Mutations in a helical minibinder against a bacterial PilZ domain protein

The target is a PilZ domain protein from bacteria, and the binder is a minibinder of 70 residues.

Target sequence: MVEKRKTGRSKKRLSLRFGTDTPSRLAFTEDVSPRGLFIKTTNLCPPGTLIQIELELPDSEPVFLEGMVRWSKKVPPQVIHLVRKSGMGIKITQFIAGEERYRRFIDELRRTP

Starting binder sequence: GPAEEFQQLIDRFLRILLEHYKKHGKSASPAVRRAAERVTDFIESVADEPDEEDLRTLRRLIRELIRKMQ

Co-folded model of the target and the binder:
Amino acid sequence: MVEKRKTGRSKKRLSLRFGTDTPSRLAFTEDVSPRGLFIKTTNLCPPGTLIQIELELPDSEPVFLEGMVRWSKKVPPQVIHLVRKSGMGIKITQFIAGEERYRRFIDELRRTP
Amino acid sequence: GPAEEFQQLIDRFLRILLEHYKKHGKSASPAVRRAAERVTDFIESVADEPDEEDLRTLRRLIRELIRKMQ
């Protein structure tokens, strides 16, 4: 296998809310890393937009963070059978609350004893 | 920069899929489906800051998809 995920991403489905002012729009992520996440949503923001994110973690308090949209993927309806969902790639720019919880969660997902 | 080019490659990928749809409708071989999934999975794994290695990888995966569509 020659594919390499540069950031060592772990696949885990998490609920979140996001928005430009307050994190009001519900969405999901299935790809999280120490420095970024992919948000599955049809409510796309342009690259360069700063968004507020409330990320739900299993069995712990939410993480509140700010991220910057680095790219967006708007999937035409005609090809949804090949590319399941629209979404945005987010670079984490600031943790508002819960950074240690987030880092611990990511570390546990990536653990390879 | 690399992020802008990464976005351009995403747009190209989606256009390639639209052209396939125009020729074949929703019918796609298992090889095409797997190649499209590999492109999608890679794109979604690059959330933080795309770099030159990511561009090279994405270009390669798109070329492999095109080859399966031949």
């Amino acid at each position: 296998m020659v594919e390499k995920r540069k950031t060592g991403r772990s696949k885990k489905r998490l609920s979140l809310r996001f928005g430009t002012d307050t994190p009001s729009r519900l969405a999901f992520t299935e790809d999280v890393s120490p420095r970024g996440l992919f948000i599955k949503t049809t409510n796309l923001c342009p690259p360069g937009t700063l968004i507020q994110i409330e990320l739900e973690l299993p069995d712990s308090e939410p993480v509140f963070l700010e991220g910057m949209v680095r790219w967006s993927k708007k999937v035409p309806p005609q090809v949804i059978h090949l590319v399941r969902k629209s979404g945005m790639g987010i670079k984490i720019t600031q943790f508002i609350a819960g950074e240690e919880r987030y880092r611990r969660f990511i570390d546990e997902l990536r653990r390879t004893p | 920069g690399p992020a802008e080019e990464f976005q351009q490659l995403i747009d190209r990928f989606l256009r390639i899929l639209l052209e396939h749809y125009k020729k074949h409708g929703k019918s796609a071989s298992p090889a095409v489906r797997r190649a499209a999934e590999r492109v999608t999975d890679f794109i979604e794994s690059v959330a933080d800051e795309p770099d030159e290695e990511d561009l090279r990888t994405l270009r390669r995966l798109i070329r492999e998809l095109i080859r399966k569509m031949q």

Every structure and every change in binding described here comes from computation; none of it has been measured in an experiment.

The first round tests Ile10Gln. Ile10 sits on the binder's helix 1, where its greasy side chain rests against the target's Trp71 and Lys73. With the mutation, predicted affinity decreases sharply, and Ile10 is kept. Gln10 still meets Trp71 but loses Lys73. Nearby, the binder's Gln7 loses its contact with Trp71, and Ile43 loses its contact with Lys73. A likely reason is that a polar amide is a poorer partner than a hydrophobic side chain for the broad face of a tryptophan.

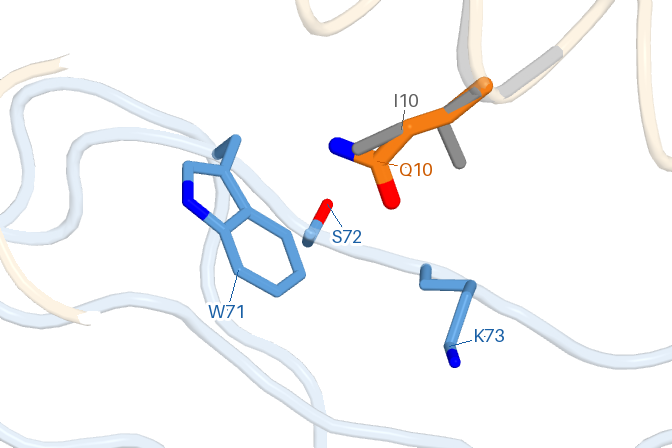
Close-up of Ile10Gln with the target's Trp71, Ser72 and Lys73; the old side chain is gray, the new one orange and the target's residues blue. Throughout, dashed lines are the polar contacts of just the one model drawn; the discussion ignores those that don't recur across predictions.

Next comes Leu14Lys, one turn further along helix 1. Leu14 lies against the target's Pro76. Predicted affinity decreases, so the starting design remains the best design so far. Lys14 still reaches Pro76, but the binder's Leu17 and Leu18 lose contacts with the target's Leu82 and Val79. The probable problem is charge: a lysine replaces a hydrophobic side chain close to the target's own Lys73 and Lys74.

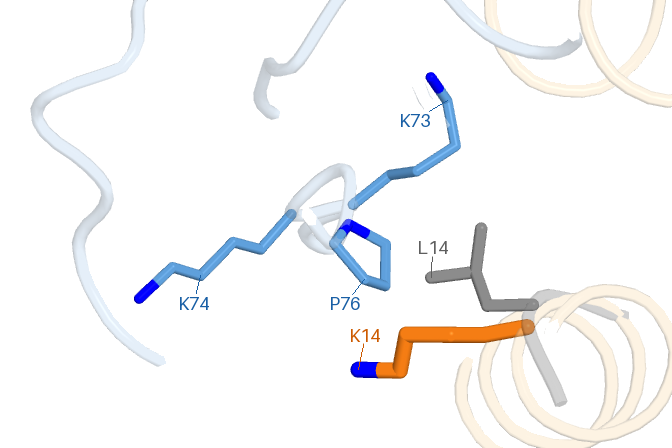
Close-up of Leu14Lys with the target's Lys73, Lys74 and Pro76.

The same position is then tried with a large aromatic residue, Leu14Trp, again replacing the leucine that touches the target's Pro76. Predicted affinity decreases sharply, and Leu14 stays. Trp14 actually touches far more of the target: Lys73, Lys74, Val75, Pro76, Val79 and Val83. Meanwhile the binder's Phe13 loses Val83, Leu18 loses Val79 and Lys26 loses His81. The side chain is probably too large for this spot, gaining its own contacts at its neighbors' expense.

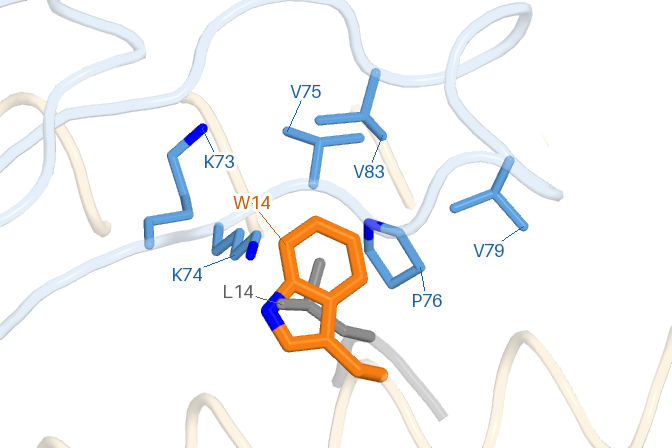
Close-up of Leu14Trp with the target's Lys73, Lys74, Val75, Pro76, Val79 and Val83.

Lys26Ser moves to the loop after helix 1, where Lys26 touches the target's His81. Predicted affinity is essentially unchanged, and the mutation is not carried forward. Ser26 keeps the contact with His81 despite being smaller and uncharged, which suggests that the lysine's length and charge contribute little here.

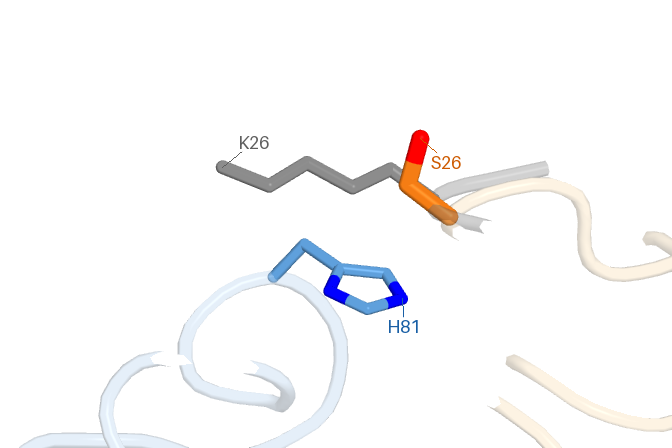
Close-up of Lys26Ser with the target's His81.

Val46Phe changes the loop between helices 2 and 3. Val46 is held to the target's Trp71 by a hydrogen bond from its own backbone. Predicted affinity decreases sharply, and the valine is retained. That hydrogen bond is gone, and Phe46 makes only slight contact with Arg9 and Trp71. The binder's Ala47 also loses Leu37, and Glu49 loses its salt bridge with Lys91. The bulk of the phenylalanine probably disturbs how this loop settles on the target.

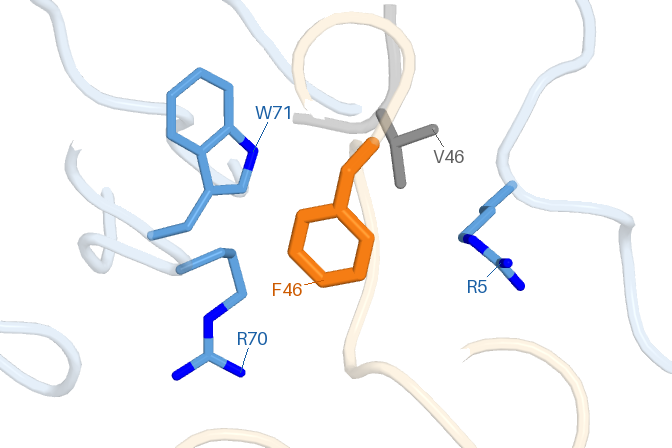
Close-up of Val46Phe with the target's Arg5, Arg70 and Trp71.

In the following round the mutation is Asp54Gln, on helix 3. Asp54 comes only loosely near the target's Lys6. Predicted affinity decreases, and Asp54 is kept. Gln54 lies loosely near Arg5 instead, while the binder's Arg60 and Leu61 both lose their contacts with Glu3. Losing a negative charge beside basic residues may play a part, but contacts this slight do not settle the matter.

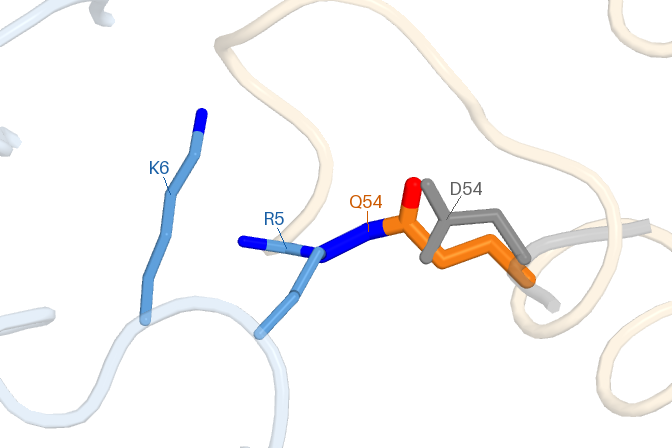
Close-up of Asp54Gln with the target's Arg5 and Lys6.

Tyr21Trp exchanges one aromatic residue for a larger one near the end of helix 1. Tyr21 rests on the target's Gln78. The outcome is no real change in predicted affinity, so the tyrosine remains. Trp21 covers the same glutamine, and no other contact shifts. Either aromatic ring seems able to do this job.

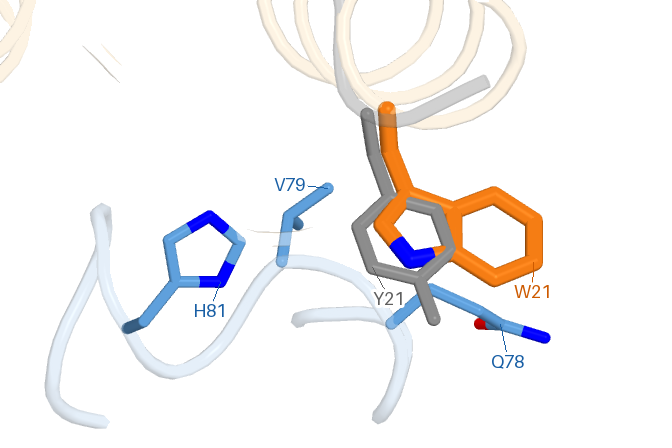
Close-up of Tyr21Trp with the target's Gln78, Val79 and His81.

Ala36His follows, on helix 2, where the small Ala36 only grazes the target's Leu82. Predicted affinity decreases, and the alanine stays. His36 makes fuller contact with Leu82, but the binder's Leu17 loses that same residue, Leu18 loses Val79 and Lys26 loses His81. The larger, more polar histidine appears to displace better-suited hydrophobic contacts.

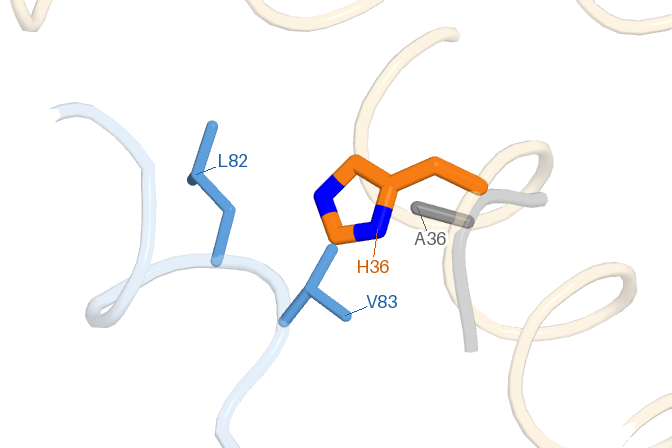
Close-up of Ala36His with the target's Leu82 and Val83.

Arg60Trp is made on helix 3, where Arg60 forms a salt bridge with the target's Glu3. Predicted affinity holds level, and the mutation is left out of the best design so far. Trp60 has no lasting contact with the target, and the neighboring Leu61 loses Glu3 as well. The salt bridge therefore seems to add little, perhaps because it lies at the edge of the interface.

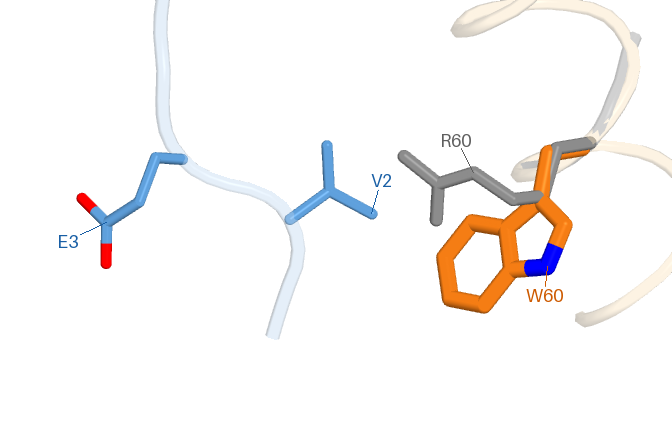
Close-up of Arg60Trp with the target's Val2 and Glu3.

Asp51Ser removes another charge, this time in the loop leading into helix 3. Asp51 pairs with the target's Lys6 in a salt bridge. Here too predicted affinity stays about the same, and Asp51 is retained. Ser51 does not hold on to the target at all, and Leu61 again loses Glu3. This single ion pair appears dispensable in the model.

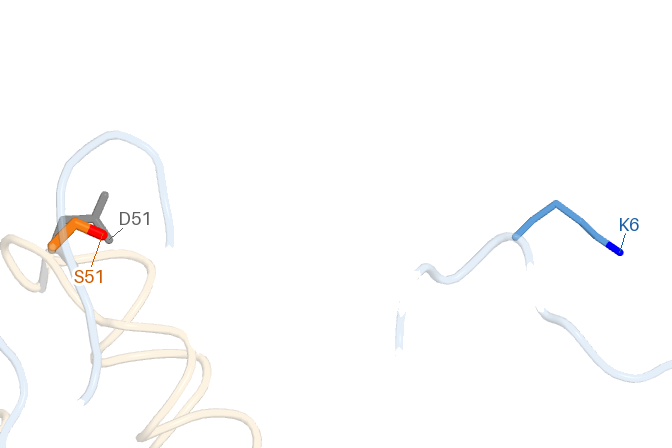
Close-up of Asp51Ser with the target's Lys6.

Glu44Asp shortens an acidic side chain on helix 2 while keeping its charge. Glu44 forms a salt bridge with the target's Lys73 and touches Phe38, but it also lies near Asp31, which carries the same negative charge. Predicted affinity increases, and Asp44 becomes part of the best design so far. It keeps the Lys73 salt bridge and the contact with Phe38, adds a salt bridge with Lys85, and is no longer crowded against Asp31. The binder's Thr40 also gains a hydrogen bond to Lys73. Less repulsion between the two acids is the likely benefit.

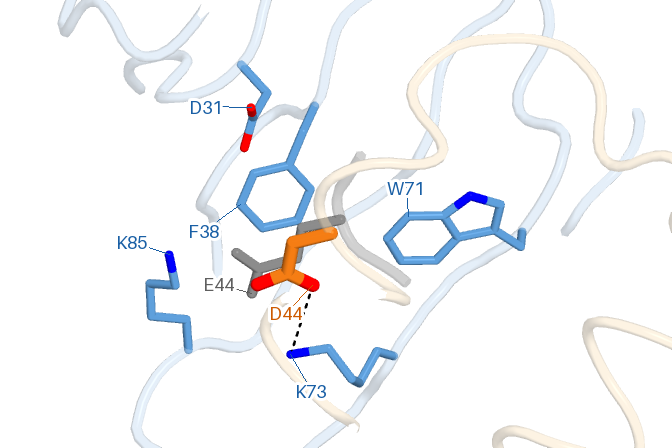
Close-up of Glu44Asp with the target's Asp31, Phe38, Trp71, Lys73 and Lys85.

With Asp44 in place, Ile43Leu alters its helix 2 neighbor. Ile43 lies against the target's Trp71 and Lys73. Predicted affinity does not move appreciably, and Ile43 stays. Leu43 touches the same two residues more lightly, while the hydrogen bonds from Arg33 to the backbone of His81 and from Thr40 to Lys73 disappear, as does Asp44's salt bridge with Lys85. The binder's Val46 and Ala47 pick up some contacts in return. The two side chains are similar in size and equally greasy, which fits the even result.

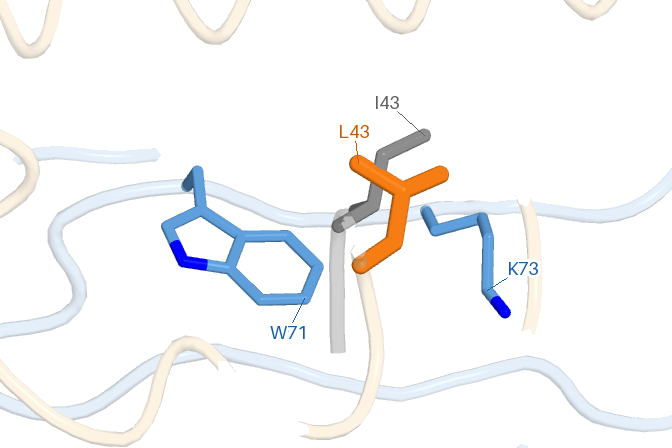
Close-up of Ile43Leu with the target's Trp71 and Lys73.

Val46Ile returns to the loop position where phenylalanine was tried. The valine's backbone hydrogen bond to the target's Trp71 is again the contact at stake. This time predicted affinity is about the same, and Val46 is kept. Ile46 preserves the hydrogen bond and adds contact with Arg9, while Asp48, Asp51 and Asp54 of the binder gain salt bridges with Arg9 or Lys6. A modest increase in size seems tolerable here, although the extra contacts bring no predicted gain.

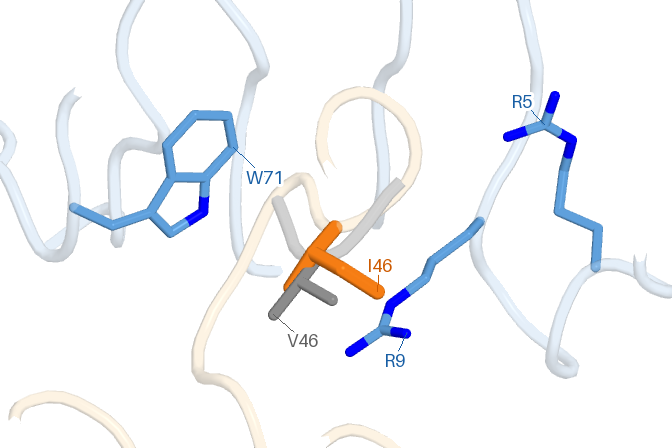
Close-up of Val46Ile with the target's Arg5, Arg9 and Trp71.

Pro50Gln lies a little further along the same loop. Pro50 makes only slight contact with the target's Arg5, Arg70 and Trp71. Predicted affinity shows no clear shift, and the proline remains. Gln50 forms a hydrogen bond to Arg70, but the binder's Glu49 loses its salt bridge with that same arginine. One polar contact may simply be standing in for another.

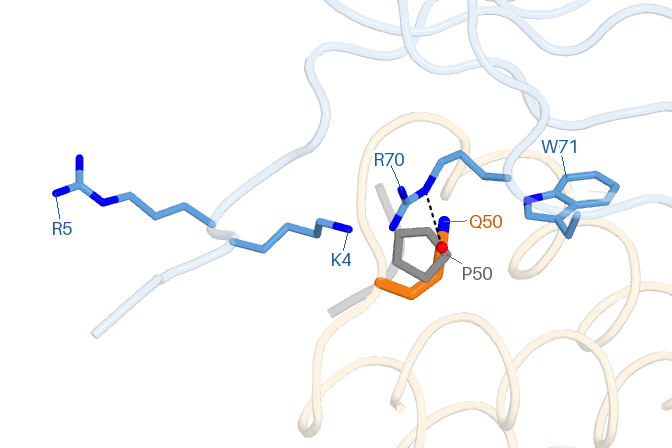
Close-up of Pro50Gln with the target's Lys4, Arg5, Arg70 and Trp71.

Gln7Tyr goes back to helix 1. The side chain of Gln7 makes a hydrogen bond to the backbone of the target's Ser72. Predicted affinity decreases, and Gln7 is kept. Tyr7 touches Pro47, Trp71 and Ser72, and the binder's Val46 and Ala47 gain contacts as well, yet the hydrogen bond is lost. The wider aromatic contact apparently does not make up for that polar link.

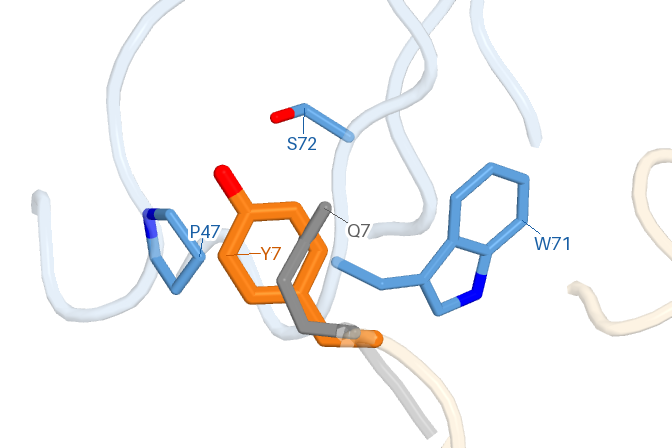
Close-up of Gln7Tyr with the target's Pro47, Trp71 and Ser72.

Glu53Ile puts a hydrophobic residue near the start of helix 3, at a position where Glu53 has no settled contact with the target. Predicted affinity decreases sharply, and Glu53 is retained. Ile53 makes no settled contact either. Elsewhere, Val46 loses its backbone hydrogen bond to Trp71, and Arg33 and Thr40 lose theirs to His81 and Lys73. Loss of a negative charge facing a basic part of the target may contribute, but the direct contacts do not explain so large a drop.

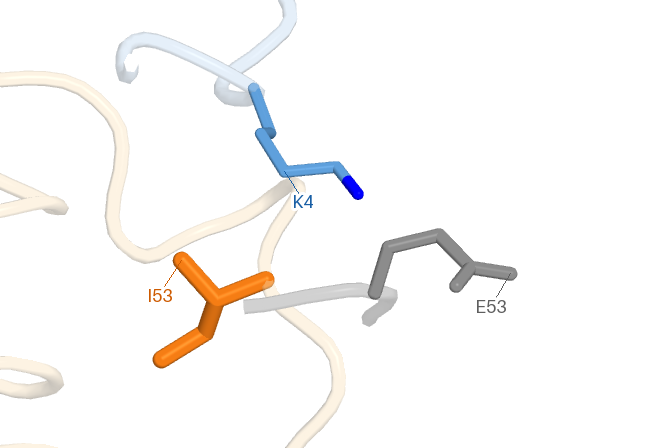
Close-up of Glu53Ile with the target's Lys4.

Asp48Ile changes the loop beside Ala47. In the best design so far, Asp48 forms salt bridges with the target's Arg5 and Arg35 and also rests against Arg35. Predicted affinity decreases sharply, so the aspartate stays. Ile48 still touches Arg35, but both salt bridges are gone. An uncharged, greasy side chain is probably a poor match for a site lined with arginines.

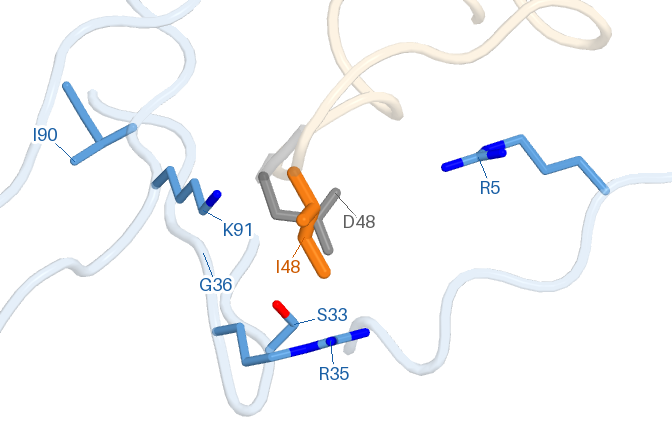
Close-up of Asp48Ile with the target's Arg5, Ser33, Arg35, Gly36, Ile90 and Lys91.

Asp48Ser tests the same position with a small polar residue, giving up the same salt bridges with the target's Arg5 and Arg35. Predicted affinity is nearly identical to before, and Asp48 is kept. Ser48, like the isoleucine, touches Arg35 without forming a salt bridge. Losing the charge is therefore unlikely to account for the isoleucine result by itself; the greasy character of that side chain is the likelier fault.

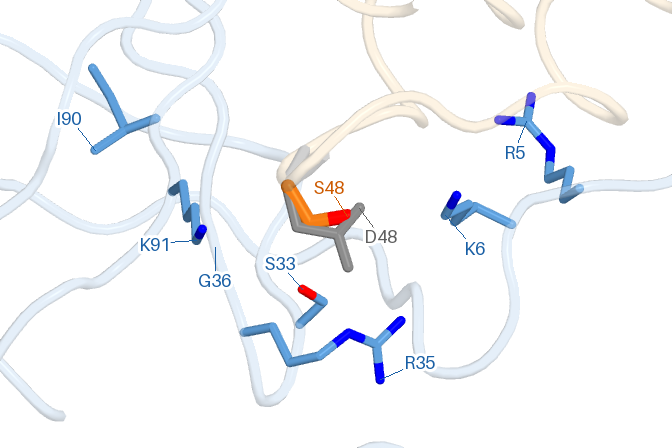
Close-up of Asp48Ser with the target's Arg5, Lys6, Ser33, Arg35, Gly36, Ile90 and Lys91.

Ala47Ser adds a hydroxyl group to the adjacent loop residue. Ala47 touches the target's Leu37 and shares a backbone-to-backbone hydrogen bond with it. Predicted affinity increases, and Ser47 joins Asp44 in the best design so far. The bond with Leu37 remains, the serine side chain gains a hydrogen bond to Asp31, and its backbone gains one to Ser33. Contacts with Asp31 and Val32 appear too, although Thr40 loses its hydrogen bond to Lys73. The likely advantage is a small polar group that can satisfy Asp31 without adding much bulk.

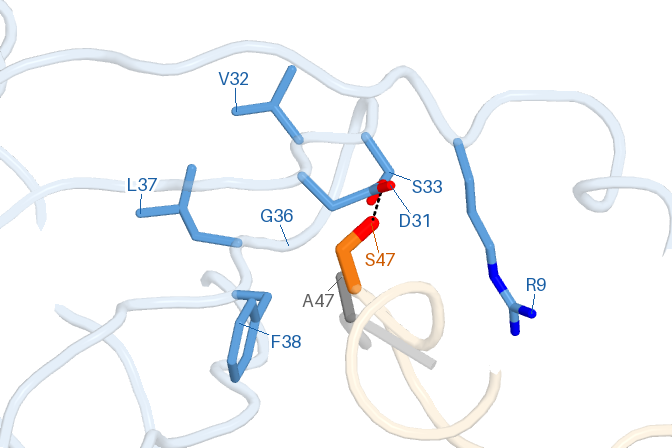
Close-up of Ala47Ser with the target's Arg9, Asp31, Val32, Ser33, Gly36, Leu37 and Phe38.

The best design overall is the starting binder with Glu44Asp + Ala47Ser, and its predicted affinity is far higher than that of the start.

Final binder sequence: GPAEEFQQLIDRFLRILLEHYKKHGKSASPAVRRAAERVTDFIDSVSDEPDEEDLRTLRRLIRELIRKMQ

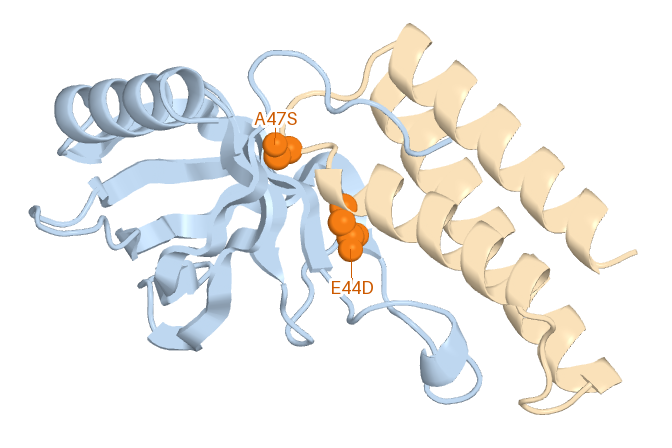
The whole final complex, with the target in pale blue, the binder in pale orange and the side chains that differ from the start shown as orange spheres.

Taken together, the predictions favor a binder that sets a hydrophobic helix face against the target's Trp71, Lys73, Pro76, Val79, Leu82 and Val83. Positions 10 and 14 on helix 1 carry much of this. Position 10 favors isoleucine over a polar glutamine, and position 14 favors a mid-sized leucine over either a charged lysine or a bulky tryptophan. Phe6, Phe13, Leu17 and Leu18 line the same surface, but none of them was mutated, so their importance is inferred from contacts alone. Position 43 accepts isoleucine or leucine, position 21 accepts tyrosine or tryptophan, and position 36 favors a small alanine. At position 7, a glutamine that can hydrogen bond to the backbone of Ser72 is favored over tyrosine.

Around the target's Asp31, the predictions favor precise polar contacts: a short acid at position 44, which can pair with Lys73 without crowding Asp31, and a small serine at position 47. Position 46 tolerates valine or isoleucine but not phenylalanine, and keeping its backbone hydrogen bond to Trp71 looks worthwhile.

The target's basic patch, including Lys6, Arg9, Arg35 and Arg70, suits acidic or small polar side chains, though not every ion pair matters equally. Serine does as well as aspartate at positions 48 and 51, and the salt bridge from Arg60 to Glu3 also appears expendable. These changes were tried one at a time, so losing several together could still be costly. Isoleucine is best avoided at positions 48 and 53, and Asp54 is better kept than changed to glutamine, though the contacts leave the reasons at 53 and 54 uncertain. More broadly, a larger side chain that touches more of the target is not necessarily an improvement: at positions 7, 14 and 36, added contact comes with lower predicted affinity.